# Mutating a minibinder against a Stappiaceae transcriptional regulator

The target is a transcriptional regulator from Stappiaceae, possibly just one domain of it.

Target sequence: MESESQLGLATVLSVCNGPSSLSRKLGGHPTPQAISQWNRVPAERVPEISNVTGVPRHVIRPDLYQVPSLAREQSSSSPQTSKNVGVDP

Starting binder: MKRRRRLTEEQIEIIRQNYRVLLALLRNYRRGRGRRRRKVAKMVASLLFPEAAVEFTEEEAEEVVEELEEYLRQ

Predicted structure:
């Protein structure tokens, strides 16, 4: 089953029409060959790739970036002591 | 007969700002089937409704894609 991270990479490459175009937008590094070997966009490159492609970070790596957090203020019930969803409890 | 989310001024502005990304996602949507298609629909929905889309079902996300396609067809 493909992960959402694989779809994020596919979206980036579709916006750019392939790894060569993405490499060029990034200044030639990483190379198109290196990009072609990715299974997902590397975490450290997500902000840069988001900037040059316009693809939001949470689309590129939904496992690392959440759509604006689920703020409990909007529809929270009575006072709660649990932290927000995410990594823990 | 539920009225699904309509594209408001907020969504129209998002479409303008993200036009290339949305077109790329629509190409992937049209070429996809099954699970891939539904995952692409969720990505479109997350762009257009960045706070609400986390709660969308896959079917609701596909309805958003159809609304986007209709808007762009005009």

Every structure and outcome here is a computer prediction, and none comes from a laboratory measurement.

## The binder's second helix

Is the Ser46Arg mutant predicted to bind better than, worse than or the same as the starting design, our first reference?

Result: Better. The starting binder has no reliable placement on the target. Arg46, in helix 2, now forms a salt bridge with target Glu4 and rests against target Val67. Its long, charged side chain plausibly supplies an anchor that serine cannot. This mutant becomes the reference.

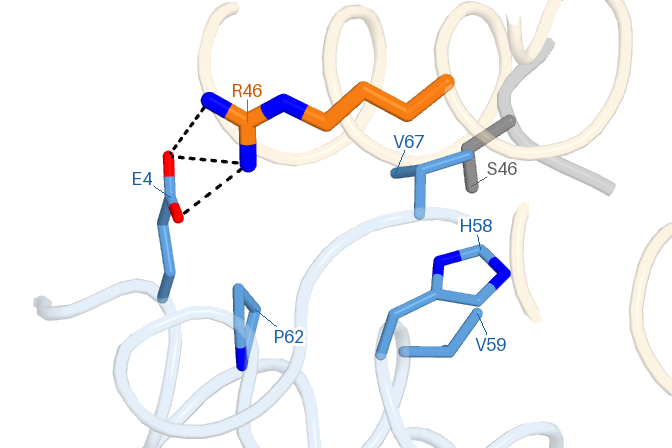
Ser46Arg near target Glu4 and Val67, with the old side chain in gray, the new one in orange and target residues in blue. These views use one predicted model apiece and draw its polar contacts as dashes; the text follows the consensus of the predictions, so the two can differ.

How would you characterise the impact of Arg46Asn on the bound state?

Result: The modelled bound state is destabilised. Asn46 keeps neither the bridge to target Glu4 nor the packing on target Val67. Being polar is apparently not enough here, as asparagine lacks arginine's reach and charge. Arg46 stays.

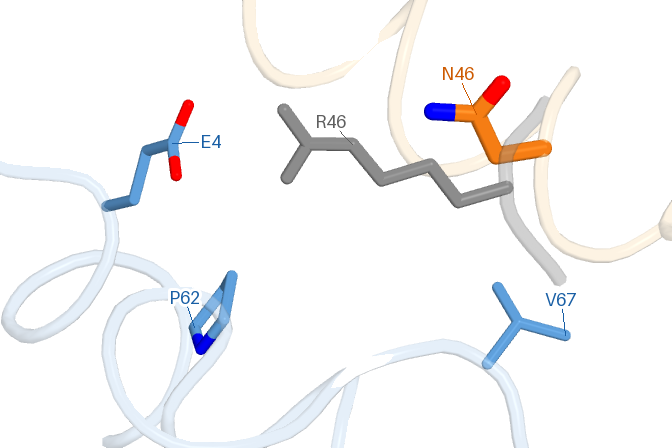
Arg46Asn with target Glu4, Pro62 and Val67.

Would you estimate that Arg36Trp improves, impairs or maintains binding?

Result: It likely impairs predicted binding. Arg36, earlier in helix 2, lies against target Glu2 and Leu7 and forms a salt bridge with that glutamate. With tryptophan, the binder can no longer be placed with confidence. Lost charge, added bulk or both may be responsible, and Arg36 is kept.

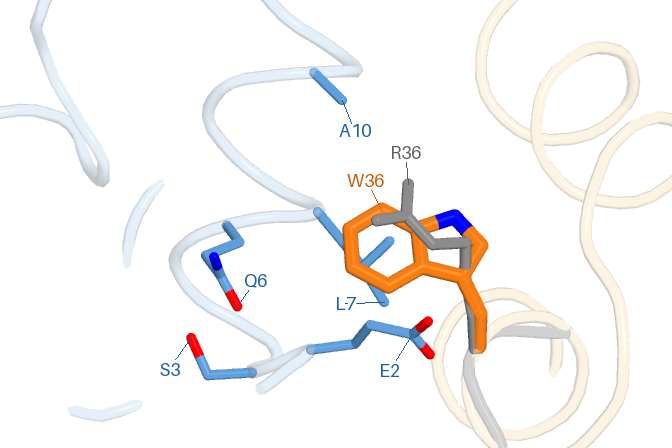
Arg36Trp laid onto the reference's pose, near target Glu2 and Leu7.

## Helices 1 and 2 and the following loop

Does Asn28Leu make this a better binder?

Result: Yes, according to the prediction. Asn28, in helix 1, hydrogen-bonds to target Thr11, whereas Leu28 packs against both Ala10 and Thr11 of the target. Each offers a methyl group, so covering them with a nonpolar side chain seems worth more than the hydrogen bond. Leu28 joins the reference.

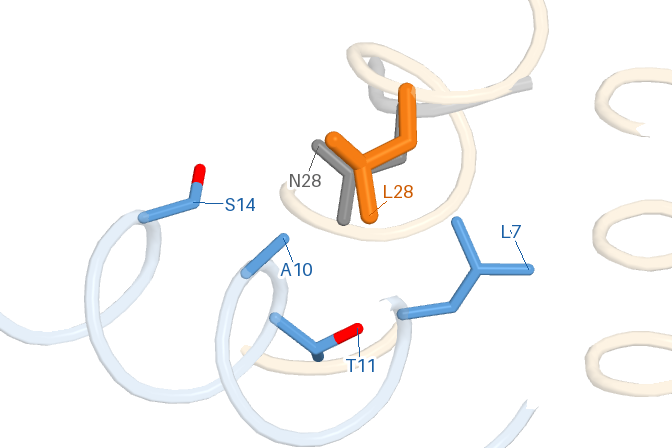
Asn28Leu beside target Ala10 and Thr11.

What do you predict Leu47Phe does to target engagement?

Result: Much weaker engagement is expected. Leu47, in helix 2, only grazes target Pro56 and His58. Phe47 presses against target Pro56 and Val59, and the binder shifts position. The ring may gain its contacts at the expense of the fit elsewhere, so Leu47 remains.

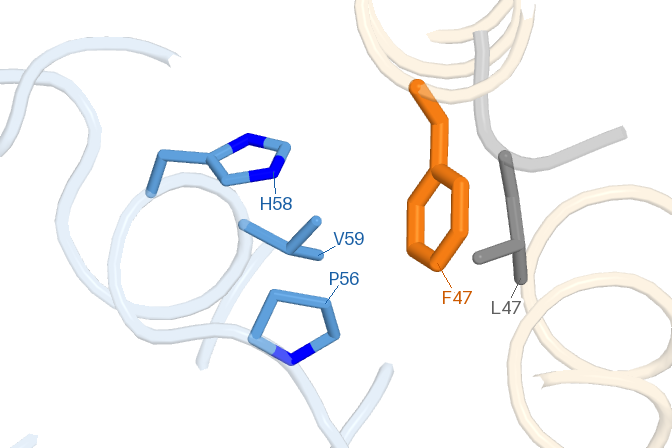
Leu47Phe with target Pro56, His58 and Val59.

Is the Leu25Thr + Arg46Lys mutant better than, worse than or the same as the reference?

Result: Far worse in predicted binding. In helix 1, Leu25 packs against target Thr11, which the shorter Thr25 hardly reaches. Lys46 preserves the bridge to target Glu4 but gives up target Val67. Binder Pro50 also loses a backbone hydrogen bond to target Ser69, while binder Ala24 and Leu47 pick up target Val15 and Val59, respectively. Both mutated sites lose packing, so either could be costly, and neither mutation is kept.

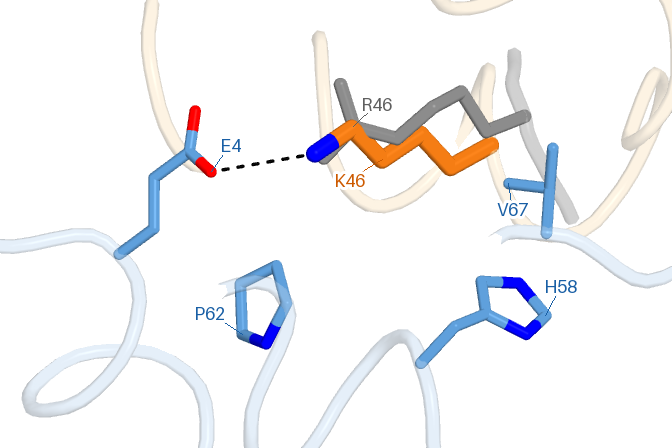
Arg46Lys with target Glu4 and Val67.

How does Leu22Met + Val54Pro affect the bound state?

Result: The computed bound state is destabilised. Position 22, in helix 1, has no lasting target contact with either side chain. In the loop after helix 2, Pro54 packs on target Leu70, which valine only brushes. Binder Ala24 and Leu47 again gain target Val15 and Val59, but binder Val21 leaves target Pro56. These contacts do not clearly explain the decline, and the reference stands.

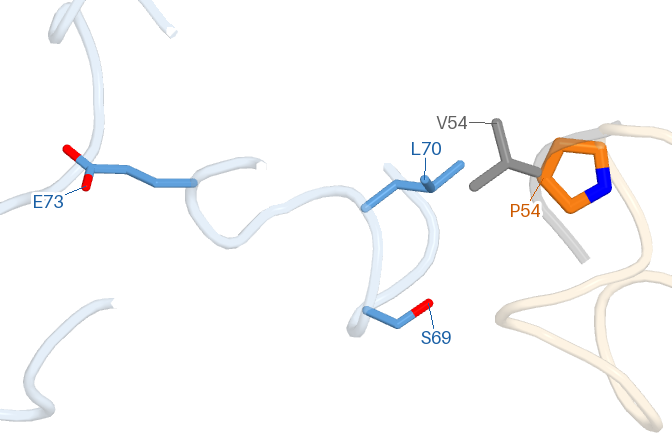
Val54Pro near target Ser69, Leu70 and Glu73.

Does Leu25Lys + Leu47Tyr improve, impair or maintain binding, in your estimate?

Result: It likely impairs predicted binding severely. No dependable binding arrangement emerges. Lysine puts a charge where leucine covers target Thr11, and tyrosine brings a large ring to the spot beside target Pro56 and His58 where phenylalanine fares badly. Either could be disruptive, and both leucines stay.

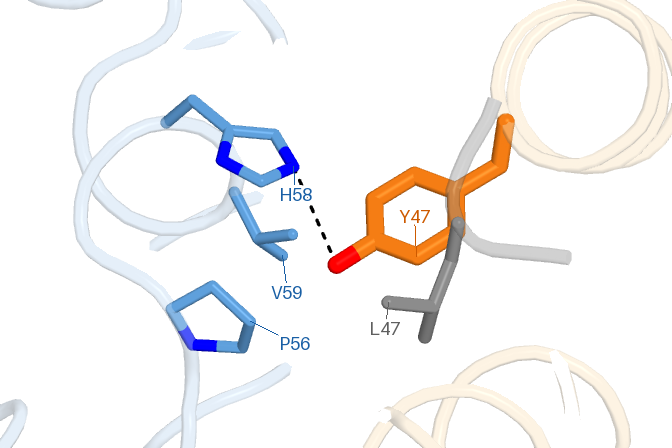
Leu47Tyr with target Pro56, His58 and Val59.

Does Leu28Glu + Val54Leu give a better binder?

Result: No, a far worse one is predicted. Again the binder has no convincing position on the target. Glutamate would be a poor cover for the methyl groups of target Ala10 and Thr11, while Val54 has only a glancing contact with target Leu70 to lose. Suspicion falls on position 28, but the pair cannot settle the matter. Both mutations are dropped.

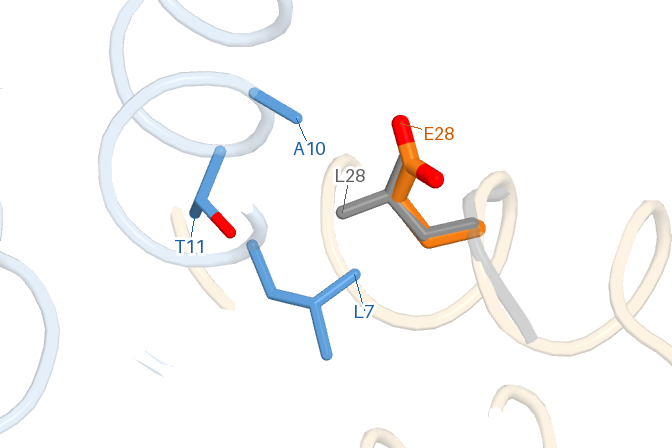
Leu28Glu laid onto the reference's pose, near target Leu7, Ala10 and Thr11.

## Around target Leu7 and Thr11

What consequence would you predict for target engagement from Leu25Ser + Arg36Phe?

Result: Much weaker engagement is expected. Ser25 scarcely meets target Thr11, and Phe36 keeps target Leu7 but cannot form a salt bridge with target Glu2. Binder Lys39 loses target Leu7, and binder Pro50 loses its hydrogen bond to target Ser69. New packing on target Ser14, Val15 and Val59 apparently cannot compensate. The losses at the mutated sites may both matter, and the reference is unchanged.

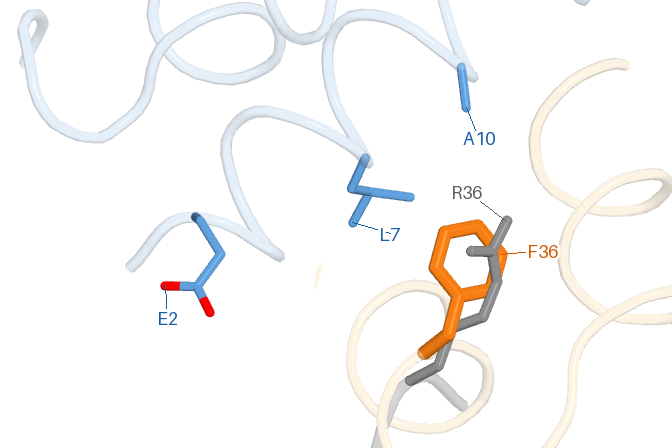
Arg36Phe with target Glu2, Leu7 and Ala10.

Compared with the reference, is Arg27Met + Lys39Tyr better, worse or the same?

Result: Far worse in modelled binding. Arg27, in helix 1, hydrogen-bonds to target Ser14, which methionine only skims. Lys39, in helix 2, hydrogen-bonds to the backbone of target Glu2 and lies on target Leu7, while Tyr39 packs on target Glu4 and Leu7. The binder shifts, gaining target Val15, Pro56 and Val59 through other residues but losing, among other contacts, the bridge from its Arg46 to target Glu4. That rearrangement may explain the drop, though it cannot be assigned to one mutation. Neither is retained.

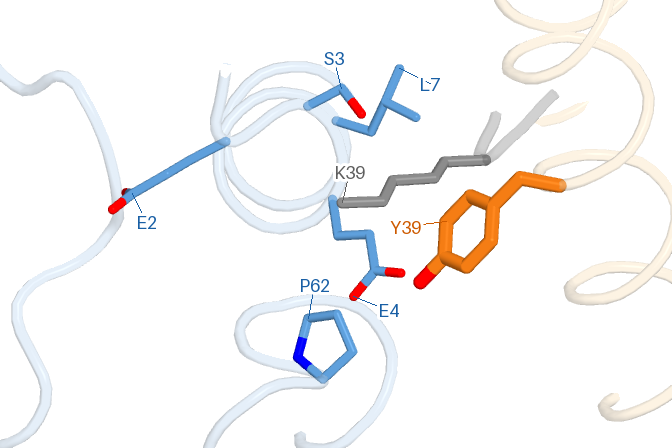
Lys39Tyr with target Glu2, Glu4 and Leu7.

How would you describe the effect of Lys39Leu + Glu70Arg on the bound state?

Result: The modelled bound state is stabilised. Leu39 gives up lysine's hydrogen bond to the backbone of target Glu2 and packs on target Glu4 and Leu7. Tyr39 touches the same residues, so if position 39 is responsible, leucine's more compact shape may be what counts. Binder position 70, in helix 3, has no persistent target contact before or after, although reversing its charge could act indirectly. Both mutations enter the reference and share the credit.

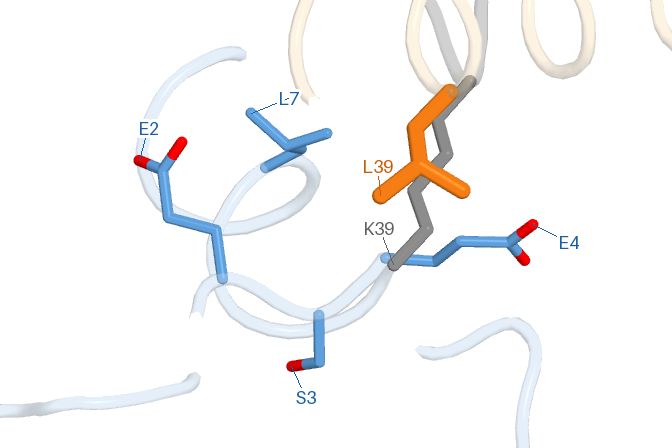
Lys39Leu with target Glu2, Glu4 and Leu7.

Do you expect Leu25Tyr to improve, impair or maintain binding?

Result: It likely impairs predicted binding. Tyr25 keeps target Thr11 and adds target Leu7, and binder Met43 gains target Glu4. However, binder Val21, Arg36 and Arg46 lose their packing on target Pro56, Leu7 and Val67, respectively. The larger ring seems to unsettle contacts across the interface. Leu25 stays.

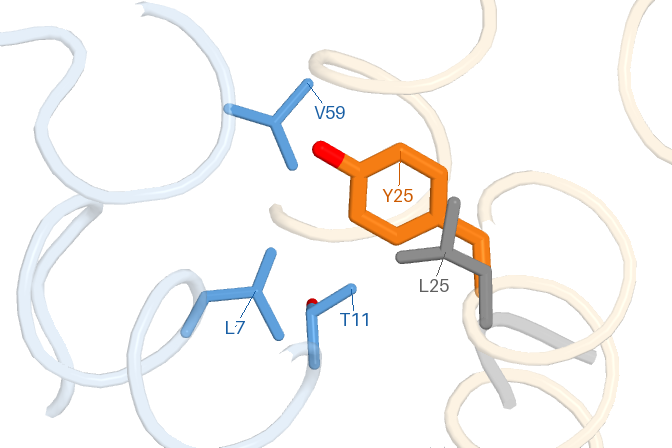
Leu25Tyr with target Leu7, Thr11 and Val59.

## Near target Val59, and the binder's loops

Does Leu47Phe make a better binder now that the reference carries Leu39 and Arg70?

Result: No, it is predicted to be worse. Phenylalanine again replaces a light touch on target Pro56 and His58 with packing on target Pro56 and Val59. The penalty is smaller than before, and the contacts alone do not account for it. An aromatic ring may simply fit this spot poorly, and Leu47 is retained.

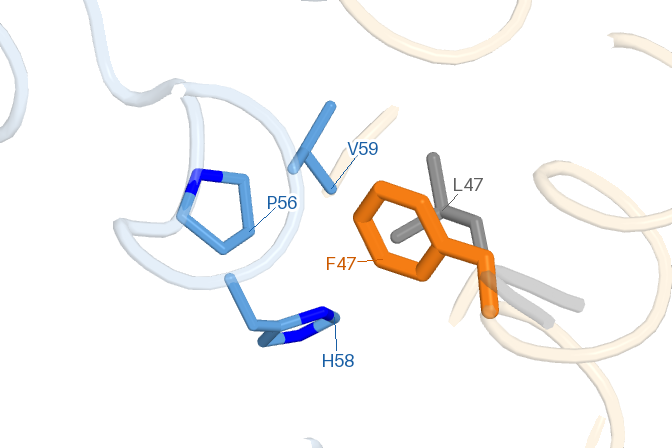
Leu47Phe beside target Pro56, His58 and Val59.

What would Leu25Tyr + Val40Ile do to target engagement?

Result: Weaker engagement is predicted. Tyr25 spans target Leu7, Thr11 and Val59, while Ile40, in helix 2, packs on target Leu7 just as valine does. Binder Val21 moves from target Pro56 to Val59, and binder Met43 gains target Glu4. Binder Leu28 and Arg36 lose target Thr11 and Leu7, respectively. Tyrosine is unfavorable by itself, and isoleucine does not rescue it, so the reference holds.

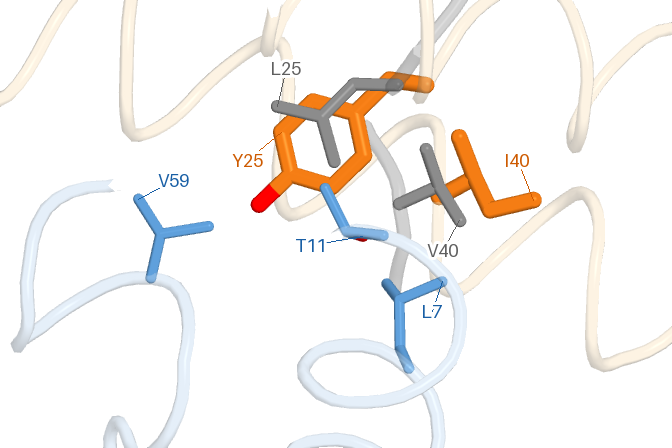
Leu25Tyr + Val40Ile with target Leu7, Thr11 and Val59.

Is Gly32Ala + Val54Ala better than, worse than or the same as the reference?

Result: Better in predicted binding. Both positions lie in binder loops, and neither holds a steady target contact in the reference or the mutant. Binder Leu39 even loses its packing on target Glu4, so the contacts do not explain the gain. An effect on loop shape is possible, since alanine restricts the backbone more than glycine does. Both mutations are carried forward.

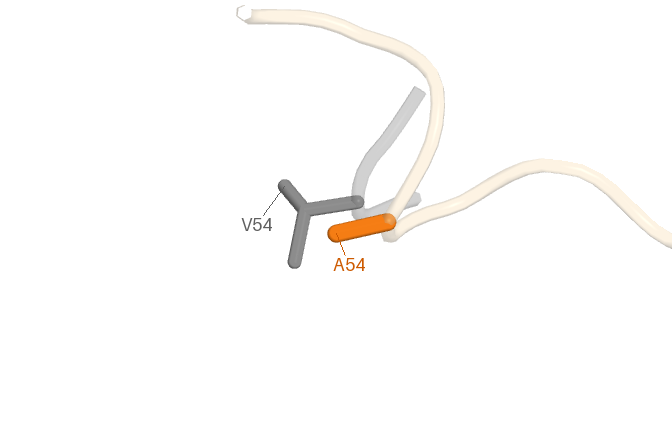
Val54Ala, with no target residue close enough to be drawn.

## The interface as a whole

The best design carries Asn28Leu + Gly32Ala + Lys39Leu + Ser46Arg + Val54Ala + Glu70Arg. It is predicted to bind far better than the start, with a confidently modelled interface.

Final binder: MKRRRRLTEEQIEIIRQNYRVLLALLRLYRRARGRRRRLVAKMVARLLFPEAAAEFTEEEAEEVVEELERYLRQ

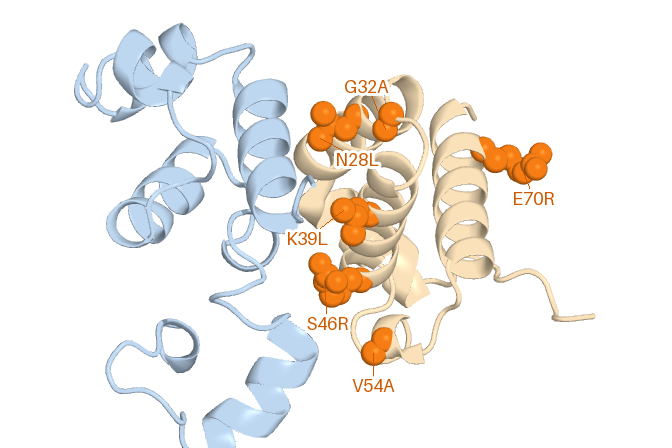
The final complex, with the target in pale blue, the binder in pale orange and side chains that differ from the start as orange spheres.

The predictions favor a nonpolar core of moderately sized side chains. Binder Leu25 covers target Thr11, and binder Leu28 covers target Ala10 and Thr11. Binder Leu39, Val40 and Met43 gather around target Leu7, while binder Val21 rests on target Val55 and Pro56.

Around that core, the predictions favor arginines that combine reach with polar bonding. Binder Arg46 pairs with target Glu4 and packs on target Val67, and binder Arg36 pairs with target Glu2 and packs on target Leu7. Binder Arg27 hydrogen-bonds to target Ser14, though it is never mutated alone. Binder Ala24, Arg35 and Pro50 add packing on target Ser14, Met1 and Val67, respectively. Binder Glu51 sits near the like charge of target Glu73, a possible repulsion that remains untested.

The predictions disfavor aromatic rings at binder positions 25, 36 and 47, and short side chains at 46. Small polar or charged residues at 25, glutamate at 28 and tyrosine at 39 also look unpromising, though each appears only in a double mutant. Above all, the predictions favor preserving the fit of the whole interface over gaining extra contacts at one position.